Side-chain substitutions in a nanobody against an Ottowia ferredoxin subunit

The target was the non-heme iron oxygenase ferredoxin subunit from Ottowia.

Target sequence: MNDWIAVATEGELFEGAAIAVTPIDDEIAIYKTEAGEVFATDNICTHDGHGRLCDGWLEGYEIECPLHQGRFDIRSGEATLAPCSDAIRSYAAKIEDGRVWLRLVD

Starting nanobody, numbered sequentially along the chain: QVQLQESGGGLVQPGGSLRLSCAASGRIFSILAMSWFRQAPGKEREFVAVAFSRDGITFYADSVQGRFTVSRDDAKNTVYLQMNSLKPEDTAVYYCAIILRGGSGRLKLYWGQGTQVTVSS

Predicted complex (target, then binder):
């Protein structure tokens, strides 16, 4: 069943970078890798409750929180480097027809 | 616990208009997204429109952009779809779907049972 919901336009998202969208209460980070792949997670770092991951450093499939430099895998939301230990939520994401789509509920 | 009731479907000529409604009832704190999907015979269900609670943000499928308008009345927990300039290609069962946050903090998706829209001369 197709339940993809549009949340942004493609022109807002550049390779090697991330944006934040707020279609629900929580901010969601949407990342575009250097290769053009798209991923999405909750935007707030679980270690400190304040760091915005869209403002961090994306390298490969890891996003580094700008406050305390913990890291998460953008594909799964799993913490990959201390001080981060609790996973963040991940969401299915894609770019299609000039739009960024999310699946907000599994 | 949460129930969705669609209404407003029917038969209309090409170029005509219809307004769909979907009311949510039950134990609801806040509805984060209210959306419309449709399923034509032999096709997969497809996104039509969404109205998010935050900042009045809306998005539309390309096929309906400029013809359909989604809106919501949060006091009544109701979403509307104003469909103008209807085409035979708009013939489908239209489903309302809502996303809300449950007591555990998890997002939950609820679907209506659908309302038939038929556009034919």
């Amino acid at each position: 069943m197709n339940d993809w919901i549009a949340v942004a336009t493609e022109g807002e998202l550049f390779e090697g970078a991330a944006i934040a969208v707020t279609p629900i209460d929580d901010e969601i980070a949407i990342y575009k890798t250097e290769a053009g792949e798209v991923f999405a997670t909750d935007n707030i770092c679980t270690h400190d409750g304040h760091g915005r991951l869209c403002d961090g450093w994306l390298e490969g499939y890891e996003i580094e929180c700008p406050l305390h430099q913990g890291r998460f895998d953008i594909r799964s939301g799993e913490a990959t480097l201390a001080p981060c230990s609790d996973a963040i939520r991940s969401y299915a994401a894609k770019i299609e027809d000039g739009r960024v789509w999310l699946r907000l509920v599994d | 616990q949460v129930q969705l009731q669609e209404s407003g479907g029917g038969l209309v000529q090409p170029g005509g208009s219809l307004r769909l409604s979907c009311a949510a009832s039950g134990r609801i704190f806040s509805i984060l997204a209210m959306s419309w999907f449709r399923q034509a015979p032999g096709k997969e269900r497809e996104f039509v429109a969404v109205a998010f609670s935050r900042d009045g943000i809306t998005f539309y499928a390309d096929s309906v952009q400029g013809r359909f308008t989604v809106s919501r009345d949060d006091a009544k927990n109701t979403v509307y779809l104003q469909m103008n300039s209807l085409k035979p290609e708009d013939t489908a069962v239209y489903y309302c779907a809502i996303i809300l946050r449950g007591g555990s903090g998890r997002l939950k998706l609820y679907w209506g049972q659908g309302t038939q829209v038929t556009v034919s001369s």

All structures and binding outcomes described here were computed, and none was measured.

The first step made Phe52→Arg/Ile99→Leu in the nanobody, and predicted affinity decreased sharply. Phe52 in CDR2 had rested on the target's Ile5, Val7 and Pro23, and Ile99 in CDR3 on its Leu104 and Val105. The variant could not be placed reliably on the target. A charge on such a nonpolar patch is a plausible cause, although Leu99 may have contributed. The starting design remained the current lead.

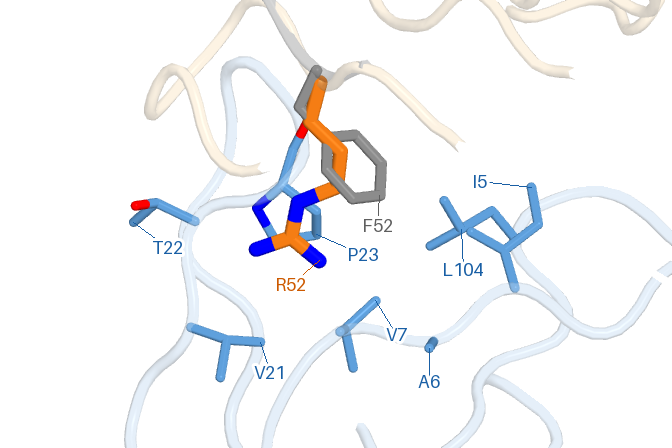
Phe52→Arg laid onto the earlier pose near target Ile5, Val7 and Pro23, with the old side chain gray, the new one orange and target residues blue. The close-ups each come from a single predicted structure, whose polar contacts are dashed; a bond that most other predictions lack is treated as absent in the text.

Phe59→Leu/Leu109→Tyr also underperformed badly in silico and was dropped. Phe59 in CDR2 had covered the target's strand from Ala6 to Ala8, while Leu109 in CDR3 had met target Val105. No dependable binding pose emerged, so the effect of either substitution remained unclear.

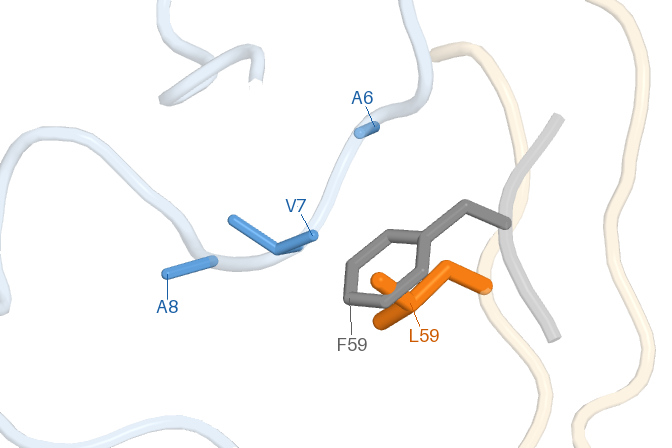
Phe59→Leu beside target Ala6, Val7 and Ala8.

The next step, Asp55→Gly/Ile57→Arg, was predicted to strengthen binding greatly. Neither CDR2 residue had made a lasting contact before. Gly55 still made none, but Arg57 formed a salt bridge with the target's helical Glu12, and the nanobody's Leu32 gained contact with target Asp25. Adding a positive charge and removing a negative one probably both suited this acidic target. The pair entered the current lead.

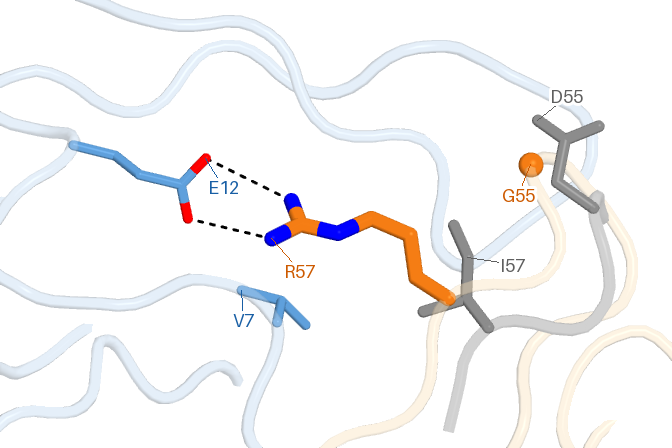
Ile57→Arg and Asp55→Gly with target Val7 and Glu12.

With Ile99→Val/Lys108→Arg in CDR3, predicted affinity increased again, and both were kept. The shorter Val99 held target Leu104 but gave up Val105, which Arg108 only grazed, as the lysine had. Elsewhere, Ala33 in CDR1 settled against target Pro23 with a hydrogen bond between their backbones, while a few other contacts lapsed. The gain may have come from this reseating, since the substituted side chains did not explain it.

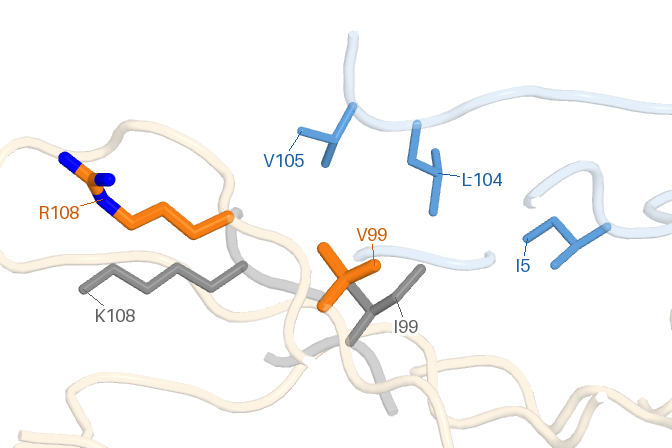
Ile99→Val and Lys108→Arg near target Ile5, Leu104 and Val105.

Phe52→Trp/Gly105→Glu had a strongly negative predicted effect and was not retained. Trp52 reached target Ile5 and hydrogen-bonded to the backbone of Ala6, but lost the phenylalanine's contact with Pro23. The nanobody's Ala33 left Pro23 too, suggesting that the larger ring disturbed the fit. Glu105 in CDR3 stayed marginal to target Arg89, though its negative charge could also have hurt.

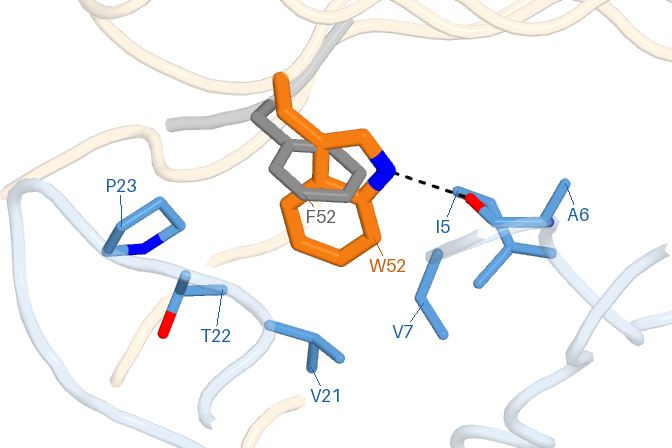
Phe52→Trp among target Ile5, Ala6, Val7, Thr22 and Pro23.

The variant with Ser35→Gly/Leu107→Arg was expected to be a much weaker binder, and the current lead stood. Gly35 in CDR1 lost the serine's faint contact with target Ile5. In CDR3, where leucine had only skimmed the target, Arg107 paired with target Asp26, packed against Ile28 and hydrogen-bonded to Tyr91. However, it lay near the target's positive Arg89, and the nanobody's Ala33 again lost Pro23. These costs, or a more flexible backbone at Gly35, may have outweighed the new salt bridge.

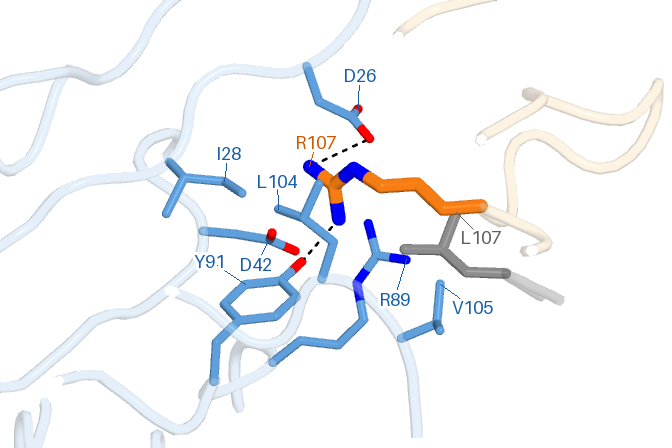
Leu107→Arg with target Asp26, Ile28, Arg89 and Tyr91.

Arg54→Glu/Leu109→Tyr was predicted to weaken binding and was set aside. Arg54 in CDR2 had lain along the target's loop, hydrogen-bonding to Thr22 and the backbone of Asp25. Glu54 made no stable contact, perhaps repelled by that acidic loop. Tyr109 met target Asp3 and Val105 as leucine had, but the nanobody's Val99 lost target Leu104, so either substitution could have mattered.

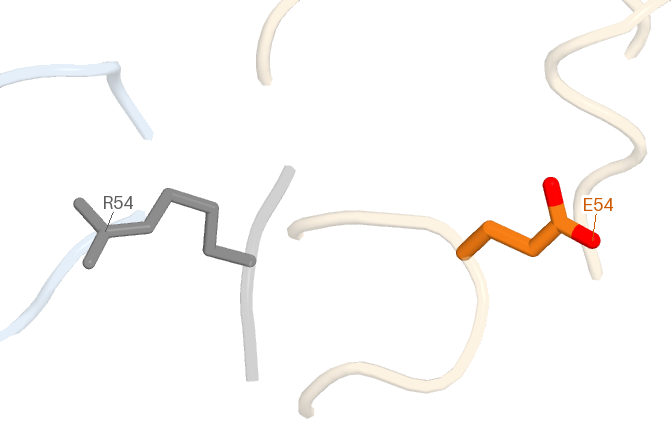
Arg54→Glu with the old binder laid onto the new pose and no target residue near enough to draw.

For Arg57→Tyr/Leu107→Phe, predicted affinity decreased steeply, leaving the current lead unchanged. Tyrosine could not supply the charge that had paired with target Glu12, and phenylalanine put a rigid ring where leucine had lightly touched target Ile24, Leu104 and Val105. The variant had no trustworthy pose in which to check either explanation.

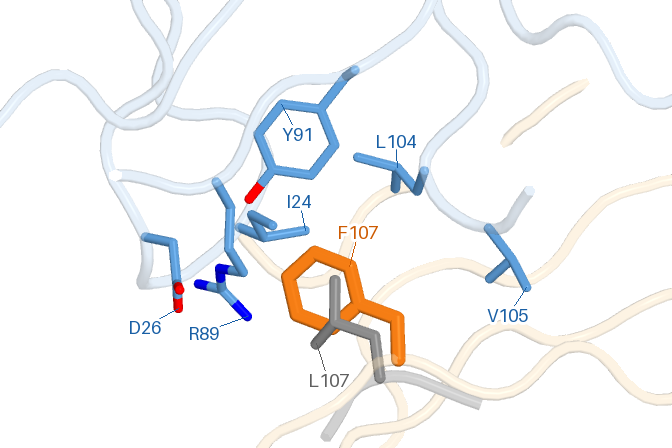
Leu107→Phe near target Ile24, Arg89, Tyr91, Leu104 and Val105.

Val99→Phe, made alone, outperformed the current lead in silico and was carried forward. Valine had reached only target Leu104, whereas the ring spanned Ile5, Leu104 and Val105. Nearby, the nanobody's Leu107 closed onto target Ile24 and Leu104, and its Arg101 onto Asp25. The larger side chain apparently filled spare room between the target's N-terminal strand and C-terminal tail.

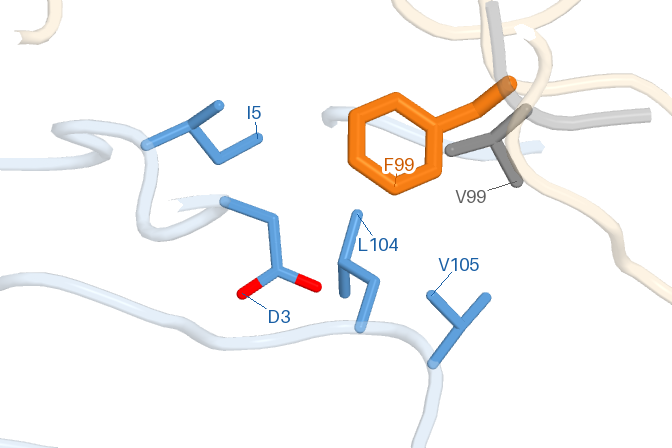
Val99→Phe with target Asp3, Ile5, Leu104 and Val105.

Arg57→Ile/Phe99→Ile restored two starting residues, and the predicted effect was strongly negative. Ile57 lost the salt bridge to target Glu12, and Ile99 kept target Leu104 and Val105 but fell short of Ile5. The nanobody's Ala33 also parted from target Pro23. The result supported Arg57 and Phe99 as a pair, and both stayed.

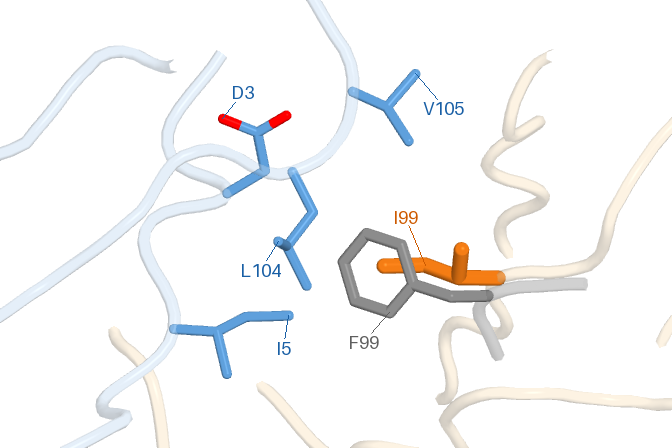
Phe99→Ile near target Ile5, Leu104 and Val105.

Ser53→Gly/Arg54→Ser left predicted affinity essentially unchanged and was not adopted. Ser53 had bonded backbone to backbone with target Pro23 and touched Ile24, while Arg54 had engaged Thr22 and Asp25. Neither replacement held a steady contact. These CDR2 interactions therefore seemed dispensable, which suggested that the earlier decline with Glu54 reflected its charge or the accompanying Tyr109.

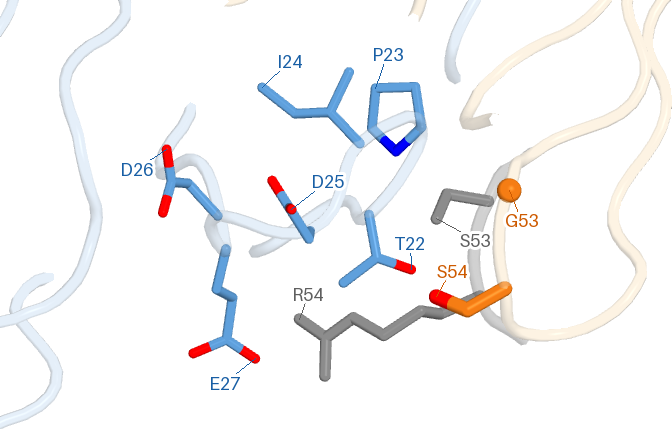
Arg54→Ser and Ser53→Gly along the target's loop from Thr22 to Glu27.

Leu32→Thr/Phe59→Leu underperformed by a wide margin in silico and was discarded. Thr32 in CDR1 kept target Ile24 but lost Asp25, and neighboring Ala33 came away from target Pro23. Leu59 still touched target Ala6, Val7 and Ala8, though it may have covered that strand less fully than a flat ring.

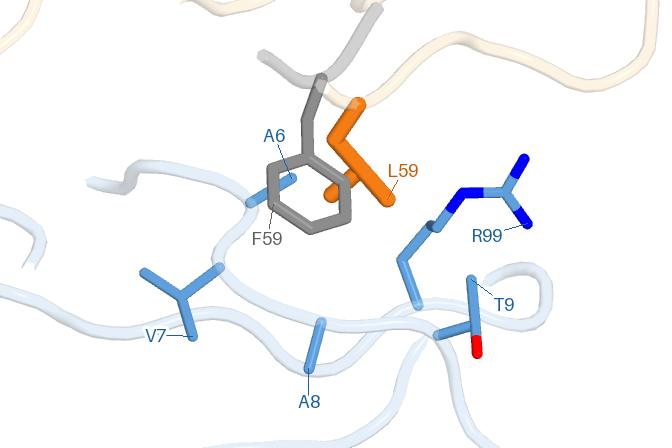
Phe59→Leu over target Ala6, Val7 and Ala8.

Ala33→Thr/Ser35→Thr in CDR1 gave a design expected to be a weaker binder, so neither was kept. Thr33 hydrogen-bonded to the backbone of target Pro23, but alanine's packing and backbone-to-backbone bond were gone. Thr35, like serine, scarcely met target Ile5. The nanobody's Ser53 also lost the target's loop, hinting that branched side chains crowded this close approach.

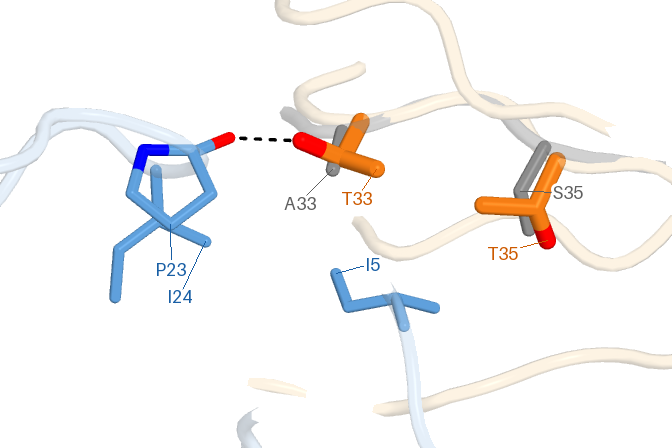
Ala33→Thr and Ser35→Thr near target Ile5, Pro23 and Ile24.

Leu32→Tyr/Leu107→Trp was predicted to weaken binding severely, and the current lead held. Tyr32 retained target Ile24 without Asp25. Trp107 gained a hydrogen bond to target Tyr91 and kept Leu104, but surrendered Ile24 and Val105. The nanobody's Phe99 lost target Val105 as well, so the bulkier rings may have disrupted the surrounding packing.

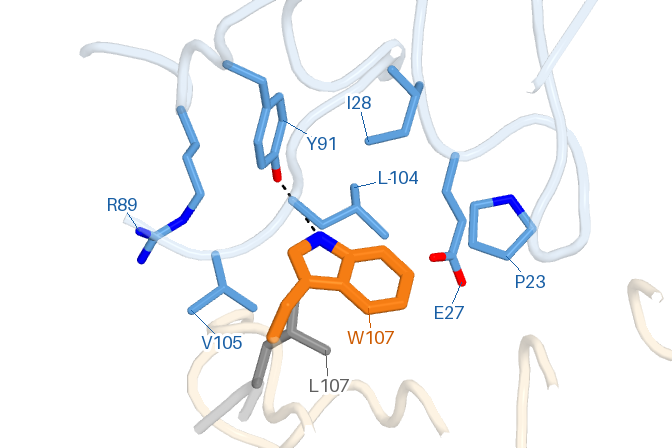
Leu107→Trp with target Arg89, Tyr91, Leu104 and Val105.

The single substitution Leu32→Lys had a negative predicted effect and was rejected. Lys32 kept contact with target Ile24 and formed a salt bridge with Asp25, and the nanobody's Ser53 gained hydrogen bonds to that loop. However, the nanobody's Arg101 lost its own salt bridge and packing with Asp25. Lysine thus seemed to displace an existing partner while making the site less hydrophobic.

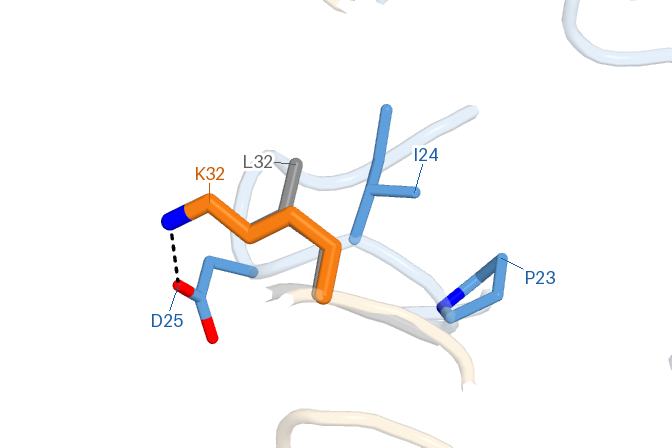
Leu32→Lys beside target Pro23, Ile24 and Asp25.

Predicted affinity decreased greatly with Ser53→Asp/Phe59→Leu, which was also left out. Asp53 lost serine's contacts with target Pro23 and Ile24, and the nanobody's Leu32 and Ala33 loosened from the same loop. Since glycine had been tolerated at position 53, repulsion from the acidic loop was a likelier cause than the missing serine. Leu59 again kept its strand contacts, but its share of the loss was unknown.

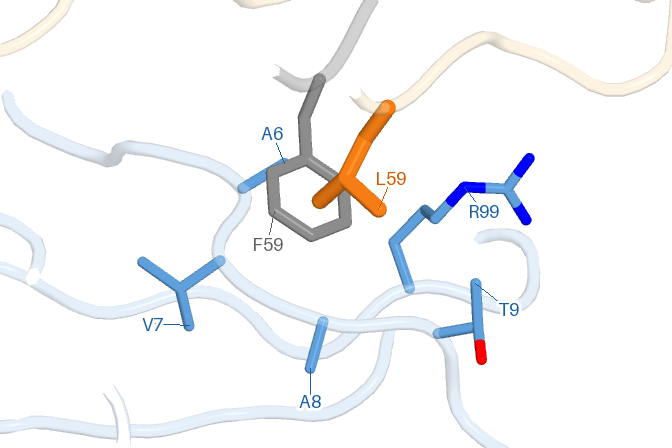
Phe59→Leu against the target's strand from Ala6 to Thr9.

Phe99→Ser/Arg101→Asp was expected to make a far weaker binder and was not taken up. Serine removed the ring that had spanned target Ile5, Leu104 and Val105, and aspartate reversed the CDR3 charge that had paired with target Asp25 and Asp26. No credible pose remained, consistent with lost packing, charge repulsion or both.

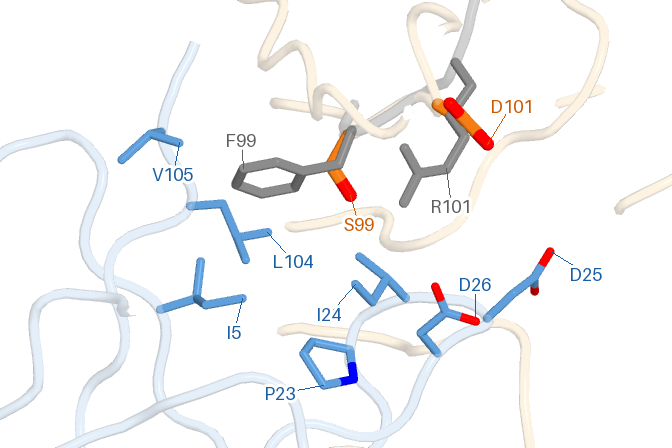
Phe99→Ser and Arg101→Asp with target Ile5, Asp25, Asp26, Leu104 and Val105.

The best design overall carried Asp55→Gly/Ile57→Arg/Ile99→Phe/Lys108→Arg. It had a confidently modelled interface and was predicted to bind far more strongly than the starting nanobody.

Its sequence was: QVQLQESGGGLVQPGGSLRLSCAASGRIFSILAMSWFRQAPGKEREFVAVAFSRGGRTFYADSVQGRFTVSRDDAKNTVYLQMNSLKPEDTAVYYCAIFLRGGSGRLRLYWGQGTQVTVSS

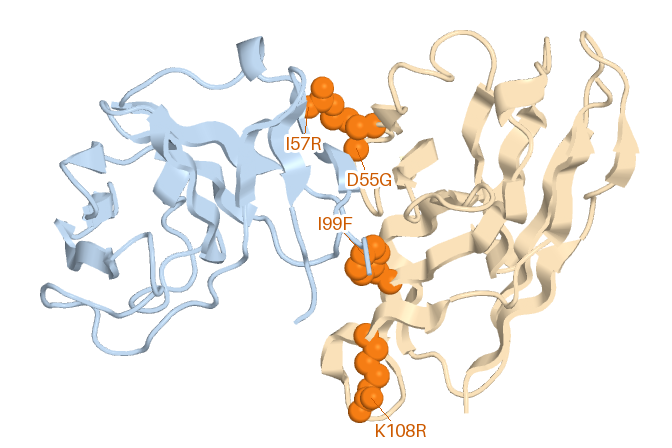
The final complex, with the target pale blue, the nanobody pale orange and side chains that differ from the start as orange spheres.

The predictions favored hydrophobic cover for the target's N-terminal strand and C-terminal tail. The clearest case was the nanobody's Phe99, across target Ile5, Leu104 and Val105. The best design also kept Phe52 on target Val7 and Pro23, Phe59 on Ala6 to Ala8, and framework Phe37 and Phe47 around Ile5. Leucines at nanobody positions 32, 107 and 109 completed the packing, and a small Ala33 allowed backbone pairing with target Pro23.

Around this core, the predictions favored arginine at nanobody position 57 for target Glu12 and at 101 for target Asp25 and Asp26, while 53 and 54 tolerated small neutral residues. They disfavored variants with new acidic side chains, a positive charge at 32, 52 or 107, larger rings at 52 or 107, or leucine at 59. Most of these were tested only in pairs, so they are provisional warnings. A new salt bridge or hydrogen bond did not improve predicted binding when the existing fit against the target's Pro23 to Asp25 loop was sacrificed.